Designing a minibinder against PurS

The target is the bacterial phosphoribosylformylglycinamidine synthase subunit PurS.

Target sequence: MEKAVNAKVYVKLREDVLDPQGQAIHQLLEQRGYSQISNVRVGKVIEFELGEVAHDEGVRMLTEISDKLLSNPVIESYEIEIK

Starting binder sequence: SEEEELKQLLLKIMKESDDEAAENFKNGDDDATVYNYFYLEVKDDDGEIYEFELIFNPEMEYEEAEEEIDEFLDKIFEKIENR

Predicted complex (target, then binder):
């Protein structure tokens, strides 16, 4: 009996796209003198329960959903994590 | 203070920006949960990069949300101040 598979899809603006919310936070941190901080990003994590599927099938399913529903590939990138 | 201003901005972003996303992704899908995501990097004096992530439930009660934001910021500032 296979256990249910849990997965996360992280969706963020692509690195070459301006992130106004991340930039606002970064600017406040810089104003305080915290120049050690970089790469400030805001995004979403969508967490799924996939049921009993093989790892490869889970990746294929989530890739299709991420490409078609969860992200706008013109301005966003995503990363899939399956445990 | 500037520390309070940062906390309130991050709290606002993590609470406001997720209402539309949560509604859009949860609509008709009981197997998915949508969280807000915040990420940054801290570079210490030795040049090592430390990553900090916040996966945030936008439907969290205000007091609990405030506590989570406080704890997240404490970890970041502890890293910065110790280096």
């Amino acid at each position: 009996m296979e256990k249910a598979v849990n997965a996360k899809v992280y969706v963020k603006l692509r690195e070459d796209v301006l992130d106004p919310q991340g930039q606002a936070i970064h600017q406040l941190l810089e104003q305080r003198g915290y120049s050690q901080i970089s790469n400030v990003r805001v995004g979403k994590v969508i967490e799924f329960e996939l049921g009993e599927v093989a790892h490869d099938e889970g990746v294929r399913m989530l890739t299709e959903i991420s490409d078609k529903l969860l992200s706008n590939p013109v301005i966003e990138s995503y990363e899939i994590e399956i445990k | 203070s500037e520390e309070e201003e940062l906390k309130q901005l991050l709290l606002k972003i993590m609470k406001e920006s997720d209402d539309e996303a949560a509604e859009n992704f949860k609509n008709g899908d009981d197997d998915a949960t949508v969280y807000n995501y915040f990420y940054l990097e801290v570079k210490d004096d030795d040049g090592e990069i430390y990553e900090f992530e916040l996966i945030f439930n936008p439907e969290m009660e205000y007091e609990e949300a405030e506590e989570e934001i406080d704890e997240f910021l404490d970890k970041i500032f502890e890293k910065i101040e110790n280096r």

All structures and binding outcomes here are computed predictions, and none comes from an assay.

The first step assesses E41Y/I80A, and this variant is predicted to bind far less strongly than the starting design, our baseline. In the baseline, E41 on binder strand 1 pairs with the backbone of target S38 and hydrogen-bonds to target N39, while I80 on binder helix 3 rests against target Y34 and I37. The variant cannot be placed reliably on the target, so its contacts offer no explanation. Neither change is kept.

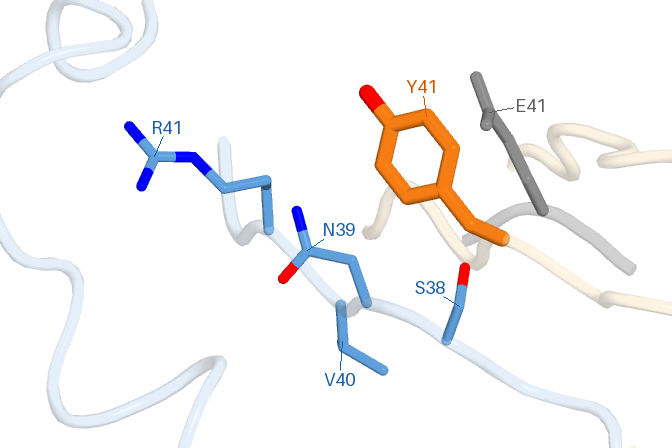
E41Y near target S38, N39, V40 and R41, with the old side chain gray, the new one orange and target residues blue. Throughout, dashed lines are the polar contacts of just the one model drawn; only those that persist from model to model count as bonds in the text.

For N24K/L40I/E41Y, the computed result is much weaker binding. On the binder, K24 in helix 2 grazes target L69, I40 keeps the leucine's contacts with target I37 and V40, and Y41 adds backbone pairing with target N39. Elsewhere, binder D31 loses its backbone bond to target E49, and binder F38 leaves target I25 and V40, suggesting that the strand fits less well overall. The baseline stays.

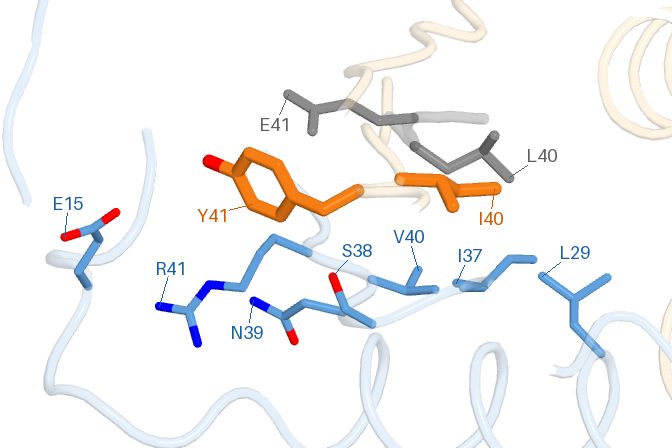
E41Y and L40I beside target L29, I37, S38, N39 and V40.

D31N/E41Y, compared with the baseline, is predicted to reduce affinity greatly. Binder N31, in a loop, preserves the backbone bond to target E49, and Y41 again pairs with target S38 and N39. However, binder L6, Y39 and F77 lose contact with target I25, N39 and L29, respectively. The variant is dropped. E41Y is common to these large losses, although it has not been tested alone.

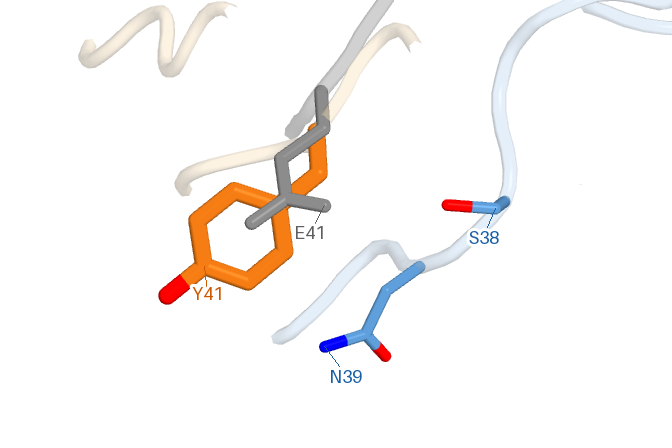
E41Y beside target S38 and N39.

Here L10I/V34L/F38L is examined, and predicted binding is enhanced. I10 on binder helix 1 still meets target I25. On binder strand 1, L34 reaches target K44 as well as I46, while the smaller L38 keeps target I25 but gives up V40 and V42. Binder E3 and I76 gain contacts with target R32 and I37, respectively. The hydrophobic side chains may fit better as a set, though none can be credited individually. This variant becomes the baseline.

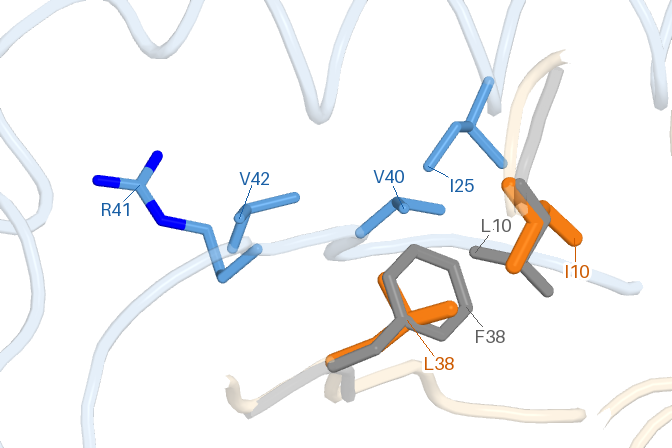
F38L and L10I near target I25, V40, R41 and V42.

Assessed next, the E3M/E41M variant is expected to bind about as strongly as the baseline. On binder helix 1, M3 trades a salt bridge with target R32 for packing against target Y34, while binder E5 forms its own bridge to that arginine. Binder M41 loses the hydrogen bond to target N39 but retains the packing there and the backbone bond to target S38. Gains and losses may cancel, and the baseline is unchanged.

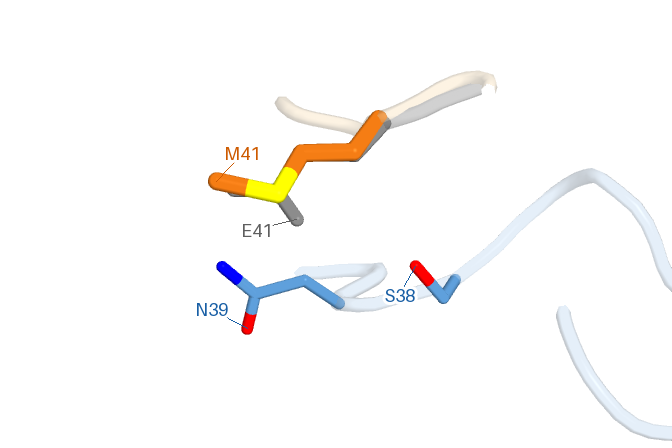
E41M beside target S38 and N39.

Weaker binding is computed for L6V/I13R/Y37M. In the baseline, I13 on binder helix 1 lies against target Q21, I25 and V42, whereas R13 only hydrogen-bonds to Q21. Binder V6 keeps target L28 and L29 and adds R32, and binder M37 retains the tyrosine's partners. A charged side chain at a largely hydrophobic site is a plausible cause, especially as binder I10 also loses target I25. The changes are discarded.

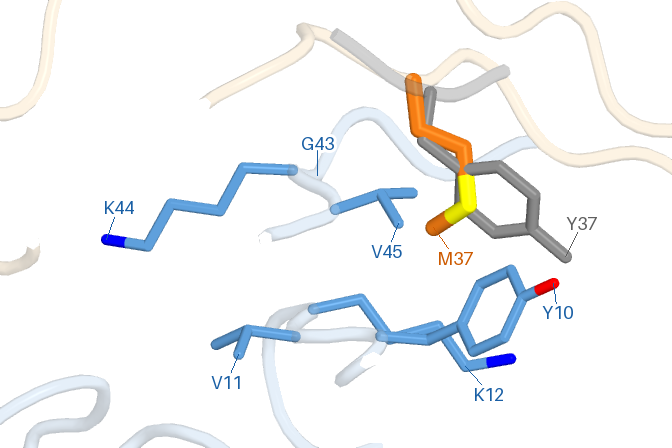
Y37M among target Y10, K12, G43, K44 and V45.

Relative to the baseline, N36W/V42Q is predicted to reduce affinity. Both changes lie on binder strand 1. W36 turns a glancing contact with target G43 and K44 into packing, while Q42 brushes target Q36 and no longer reaches I37. Binder I76 and I80 also leave target I37, and binder E16 loses its hydrogen bond to target Q21. These losses may outweigh the tryptophan's added surface, and neither change is retained.

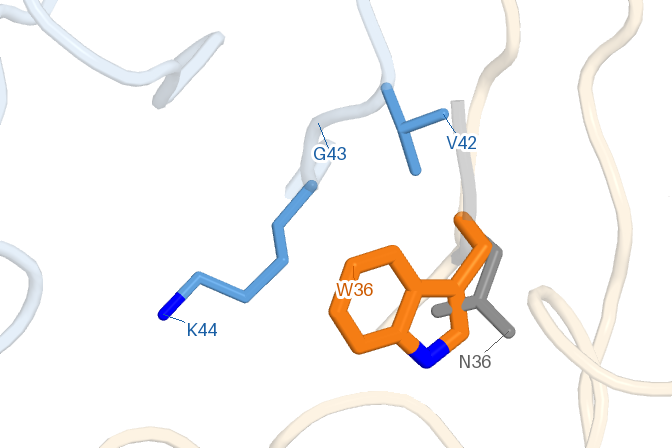
N36W beside target V42, G43 and K44.

The next step examines L6I/Y39Q, which leaves modelled binding about the same. On binder helix 1, I6 adds target R32 and Y34 to its contacts with L28 and L29. On the strand, binder Q39 keeps the backbone bond to target R41 but exchanges packing there for a hydrogen bond to target K12. Both substitutions may be tolerated, or their effects may offset each other. The baseline stands.

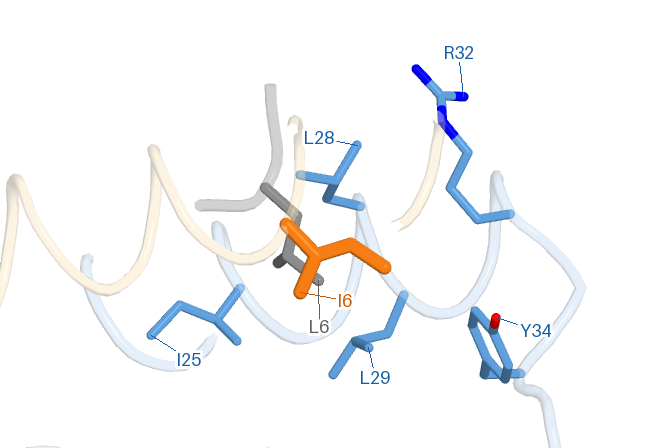
L6I among target I25, L28, L29, R32 and Y34.

When A21L/E41Y is assessed, the variant is predicted to bind more strongly than the baseline. A21 on binder helix 2 has no stable target contact, but the longer leucine reaches target L70. Binder Y41 keeps the backbone bond to target S38 and the packing on N39, losing the hydrogen bond to the latter, and binder Y39 gains target K12. Since E41Y earlier accompanies large losses, the new leucine contact is the likelier benefit, though the background also differs. Both changes enter the baseline.

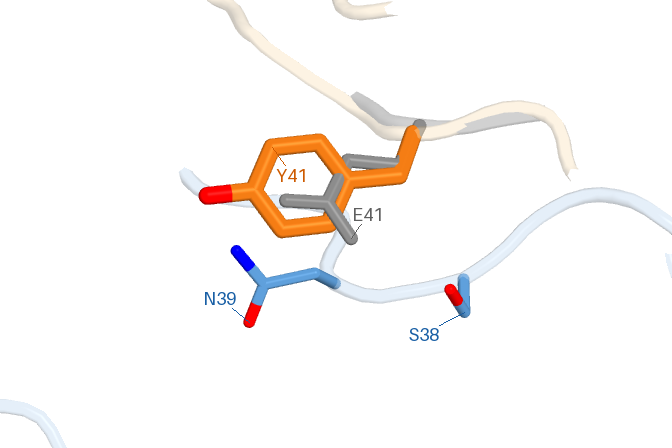
E41Y with target S38 and N39.

Computation gives weaker binding for E2L/D31N/L40I. L2 on binder helix 1 replaces a backbone hydrogen bond to target R32 with packing on Q31 and R32. Binder N31 removes a negative charge close to target E49, which ought to be favorable. Binder I40 keeps target I37 and V40, yet binder I76 loses target I37, a possible source of the cost. The changes are set aside.

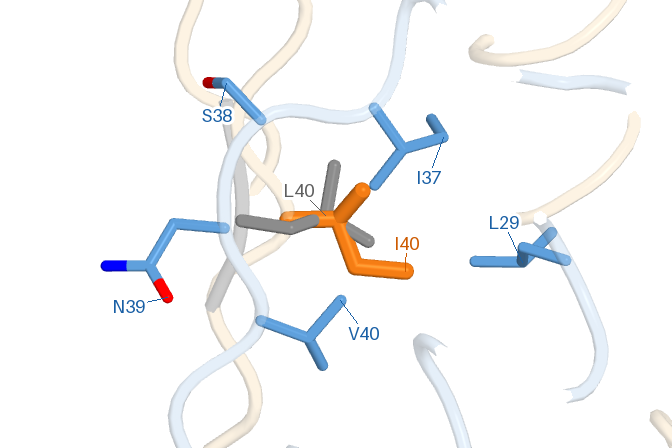
L40I near target L29, I37 and V40.

N24K/L40I is predicted to lower affinity relative to the baseline. Binder K24 packs against target L69 and hydrogen-bonds to its backbone, where asparagine only grazes it. Binder I40 keeps its partners, but binder I76 again loses target I37. The repetition suggests that isoleucine, which branches nearer the backbone than leucine, disturbs neighboring packing from position 40. The baseline is retained.

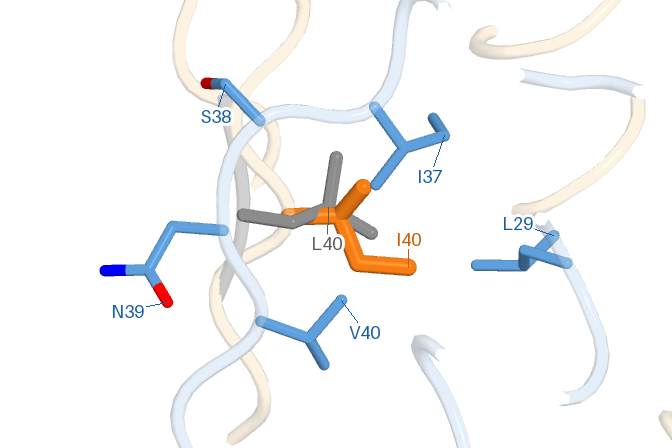
L40I with target L29, I37, S38, N39 and V40.

Here I10L/D31E/I55Y is examined, and predicted binding is diminished. Binder L10 still touches target I25, binder E31 keeps both the backbone bond and the like-charge proximity to target E49, and Y55 on binder strand 2 still meets target V45. The contacts do not explain the result, and the changes are not carried forward.

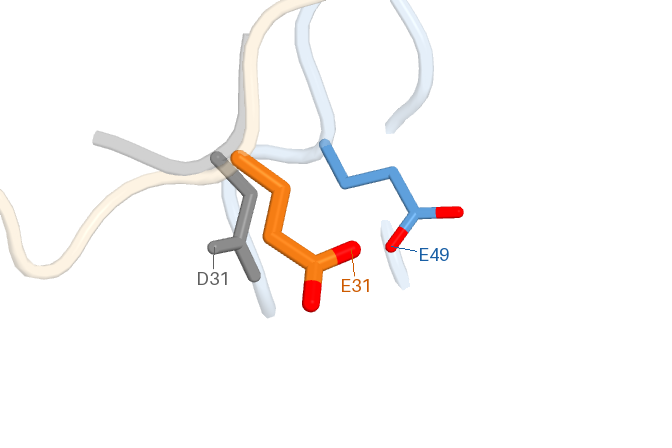
D31E beside target E49.

On assessment, the Y37Q/Y41T/I76N variant is expected to bind far less strongly than the baseline. Binder Y37 spreads across target Y10, K12, G43, K44 and V45, whereas Q37 keeps only the packing on V45 and the backbone bond to G43. Polar N76 on binder helix 3 loses target I37, as does binder L40, and the binder shifts position. Binder T41 adds backbone bonds at target S38 and N39, but these apparently cannot replace the lost packing. The variant is rejected.

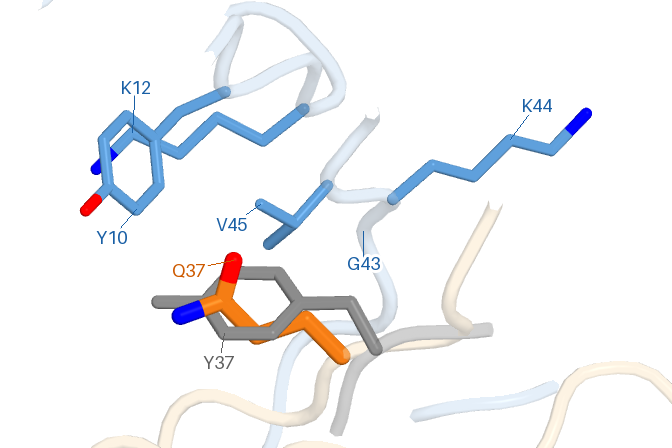
Y37Q among target Y10, K12, G43, K44 and V45.

For F25M/Y35L/Y37M, the computed outcome is weaker binding. F25 on binder helix 2 spans target I46, F48 and L70, while M25 reaches only I46. Binder L35 swaps a hydrogen bond to target E47 for packing on V45 and E47, and binder M37 loses target K12 and K44. Flexible methionines may cover these surfaces less well than broad rings, although the effects cannot be separated. The baseline stays.

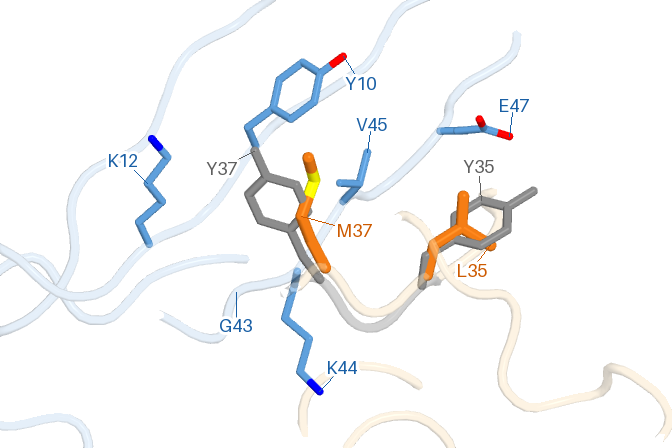
Y37M and Y35L near target Y10, K12, K44, V45 and E47.

I13Y/T33K/I76F, set against the baseline, is predicted to reduce affinity. Binder Y13 keeps target Q21 and I25 but loses V42. Binder K33 preserves the backbone bond to target E47, and F76 still meets target I37. However, binder L38 and L40 lose target I25 and I37, respectively, which suggests that the larger rings displace their neighbors. None of the changes is kept.

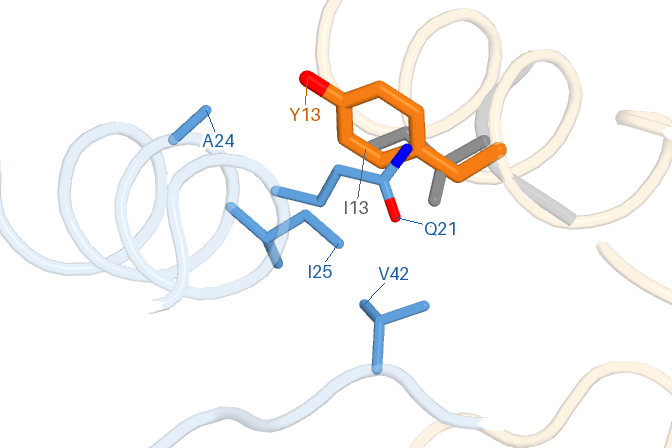
I13Y near target Q21, A24, I25 and V42.

This step examines I10T/I13V, which diminishes modelled binding. The smaller, more polar T10 on binder helix 1 only skims target I25, and binder V13 keeps target Q21, I25 and V42 with less hydrophobic surface. Binder L38 also loses target I25, so poorer burial of that residue is a reasonable explanation. The baseline keeps both isoleucines.

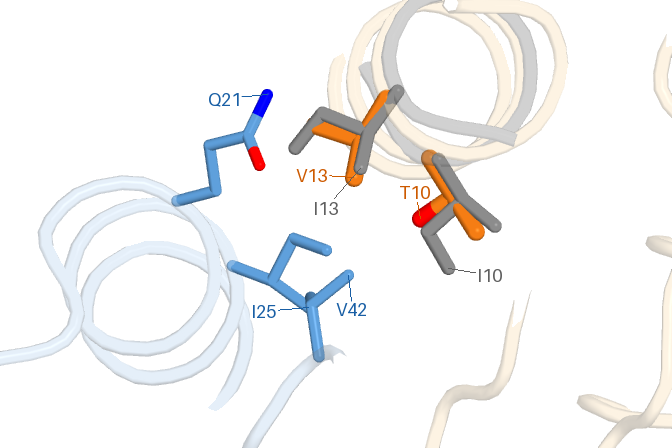
I13V and I10T near target Q21, I25 and V42.

Assessed in turn, the E5K/F25L/T33I variant is predicted to bind about as strongly as the baseline. K5 on binder helix 1 has a looser contact with target L28, and binder I33 preserves the backbone bond to target E47. Unlike the earlier methionine, binder L25 retains target I46, F48 and L70, suggesting that covering this patch matters more than having a ring. The changes are not adopted.

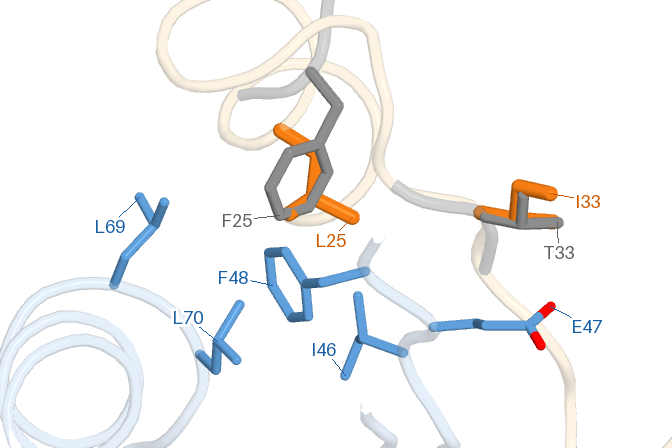
F25L and T33I near target I46, E47, F48, L69 and L70.

The best design overall carries L10I/A21L/V34L/F38L/E41Y. It has a confidently modelled interface and is predicted to bind more strongly than the start.

Final binder sequence: SEEEELKQLILKIMKESDDELAENFKNGDDDATLYNYLYLYVKDDDGEIYEFELIFNPEMEYEEAEEEIDEFLDKIFEKIENR

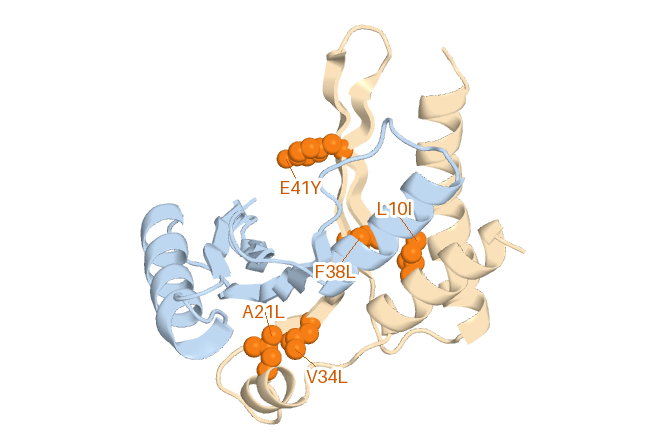
The whole final complex, with the target pale blue, the binder pale orange and side chains that differ from the start as orange spheres.

The predictions favor a binder strand that pairs with the target backbone from Q36 to E49, through the odd binder positions from 31 to 43. This pairing survives many substitutions, including unfavorable ones, so side-chain packing appears to distinguish the designs. Tyrosine is favored at binder position 37, where it covers target Y10, K12 and G43 to V45, and binder Y35 supplies a hydrogen bond to target E47. Position 41 shows no clear preference, as tyrosine there accompanies both a gain and large losses.

Around the strand, the predictions favor well-fitted hydrophobic side chains. Binder I10, I13 and L38 cover target I25, with binder L6 and L9 on nearby target L28. Binder L40, I76 and I80 surround target I37. Binder L21, L34 and a phenylalanine or perhaps leucine at 25 cover the patch of target I46, F48 and L70.

Because changes always come in groups, advice on single positions remains an inference. With that caution, the predictions favor avoiding charged, bulkier or smaller replacements for binder I13, polar residues at 10 and 76, isoleucine at 40, and loss of the ring at 37. They also caution against gaining hydrogen bonds at the expense of packing around target I25 and I37.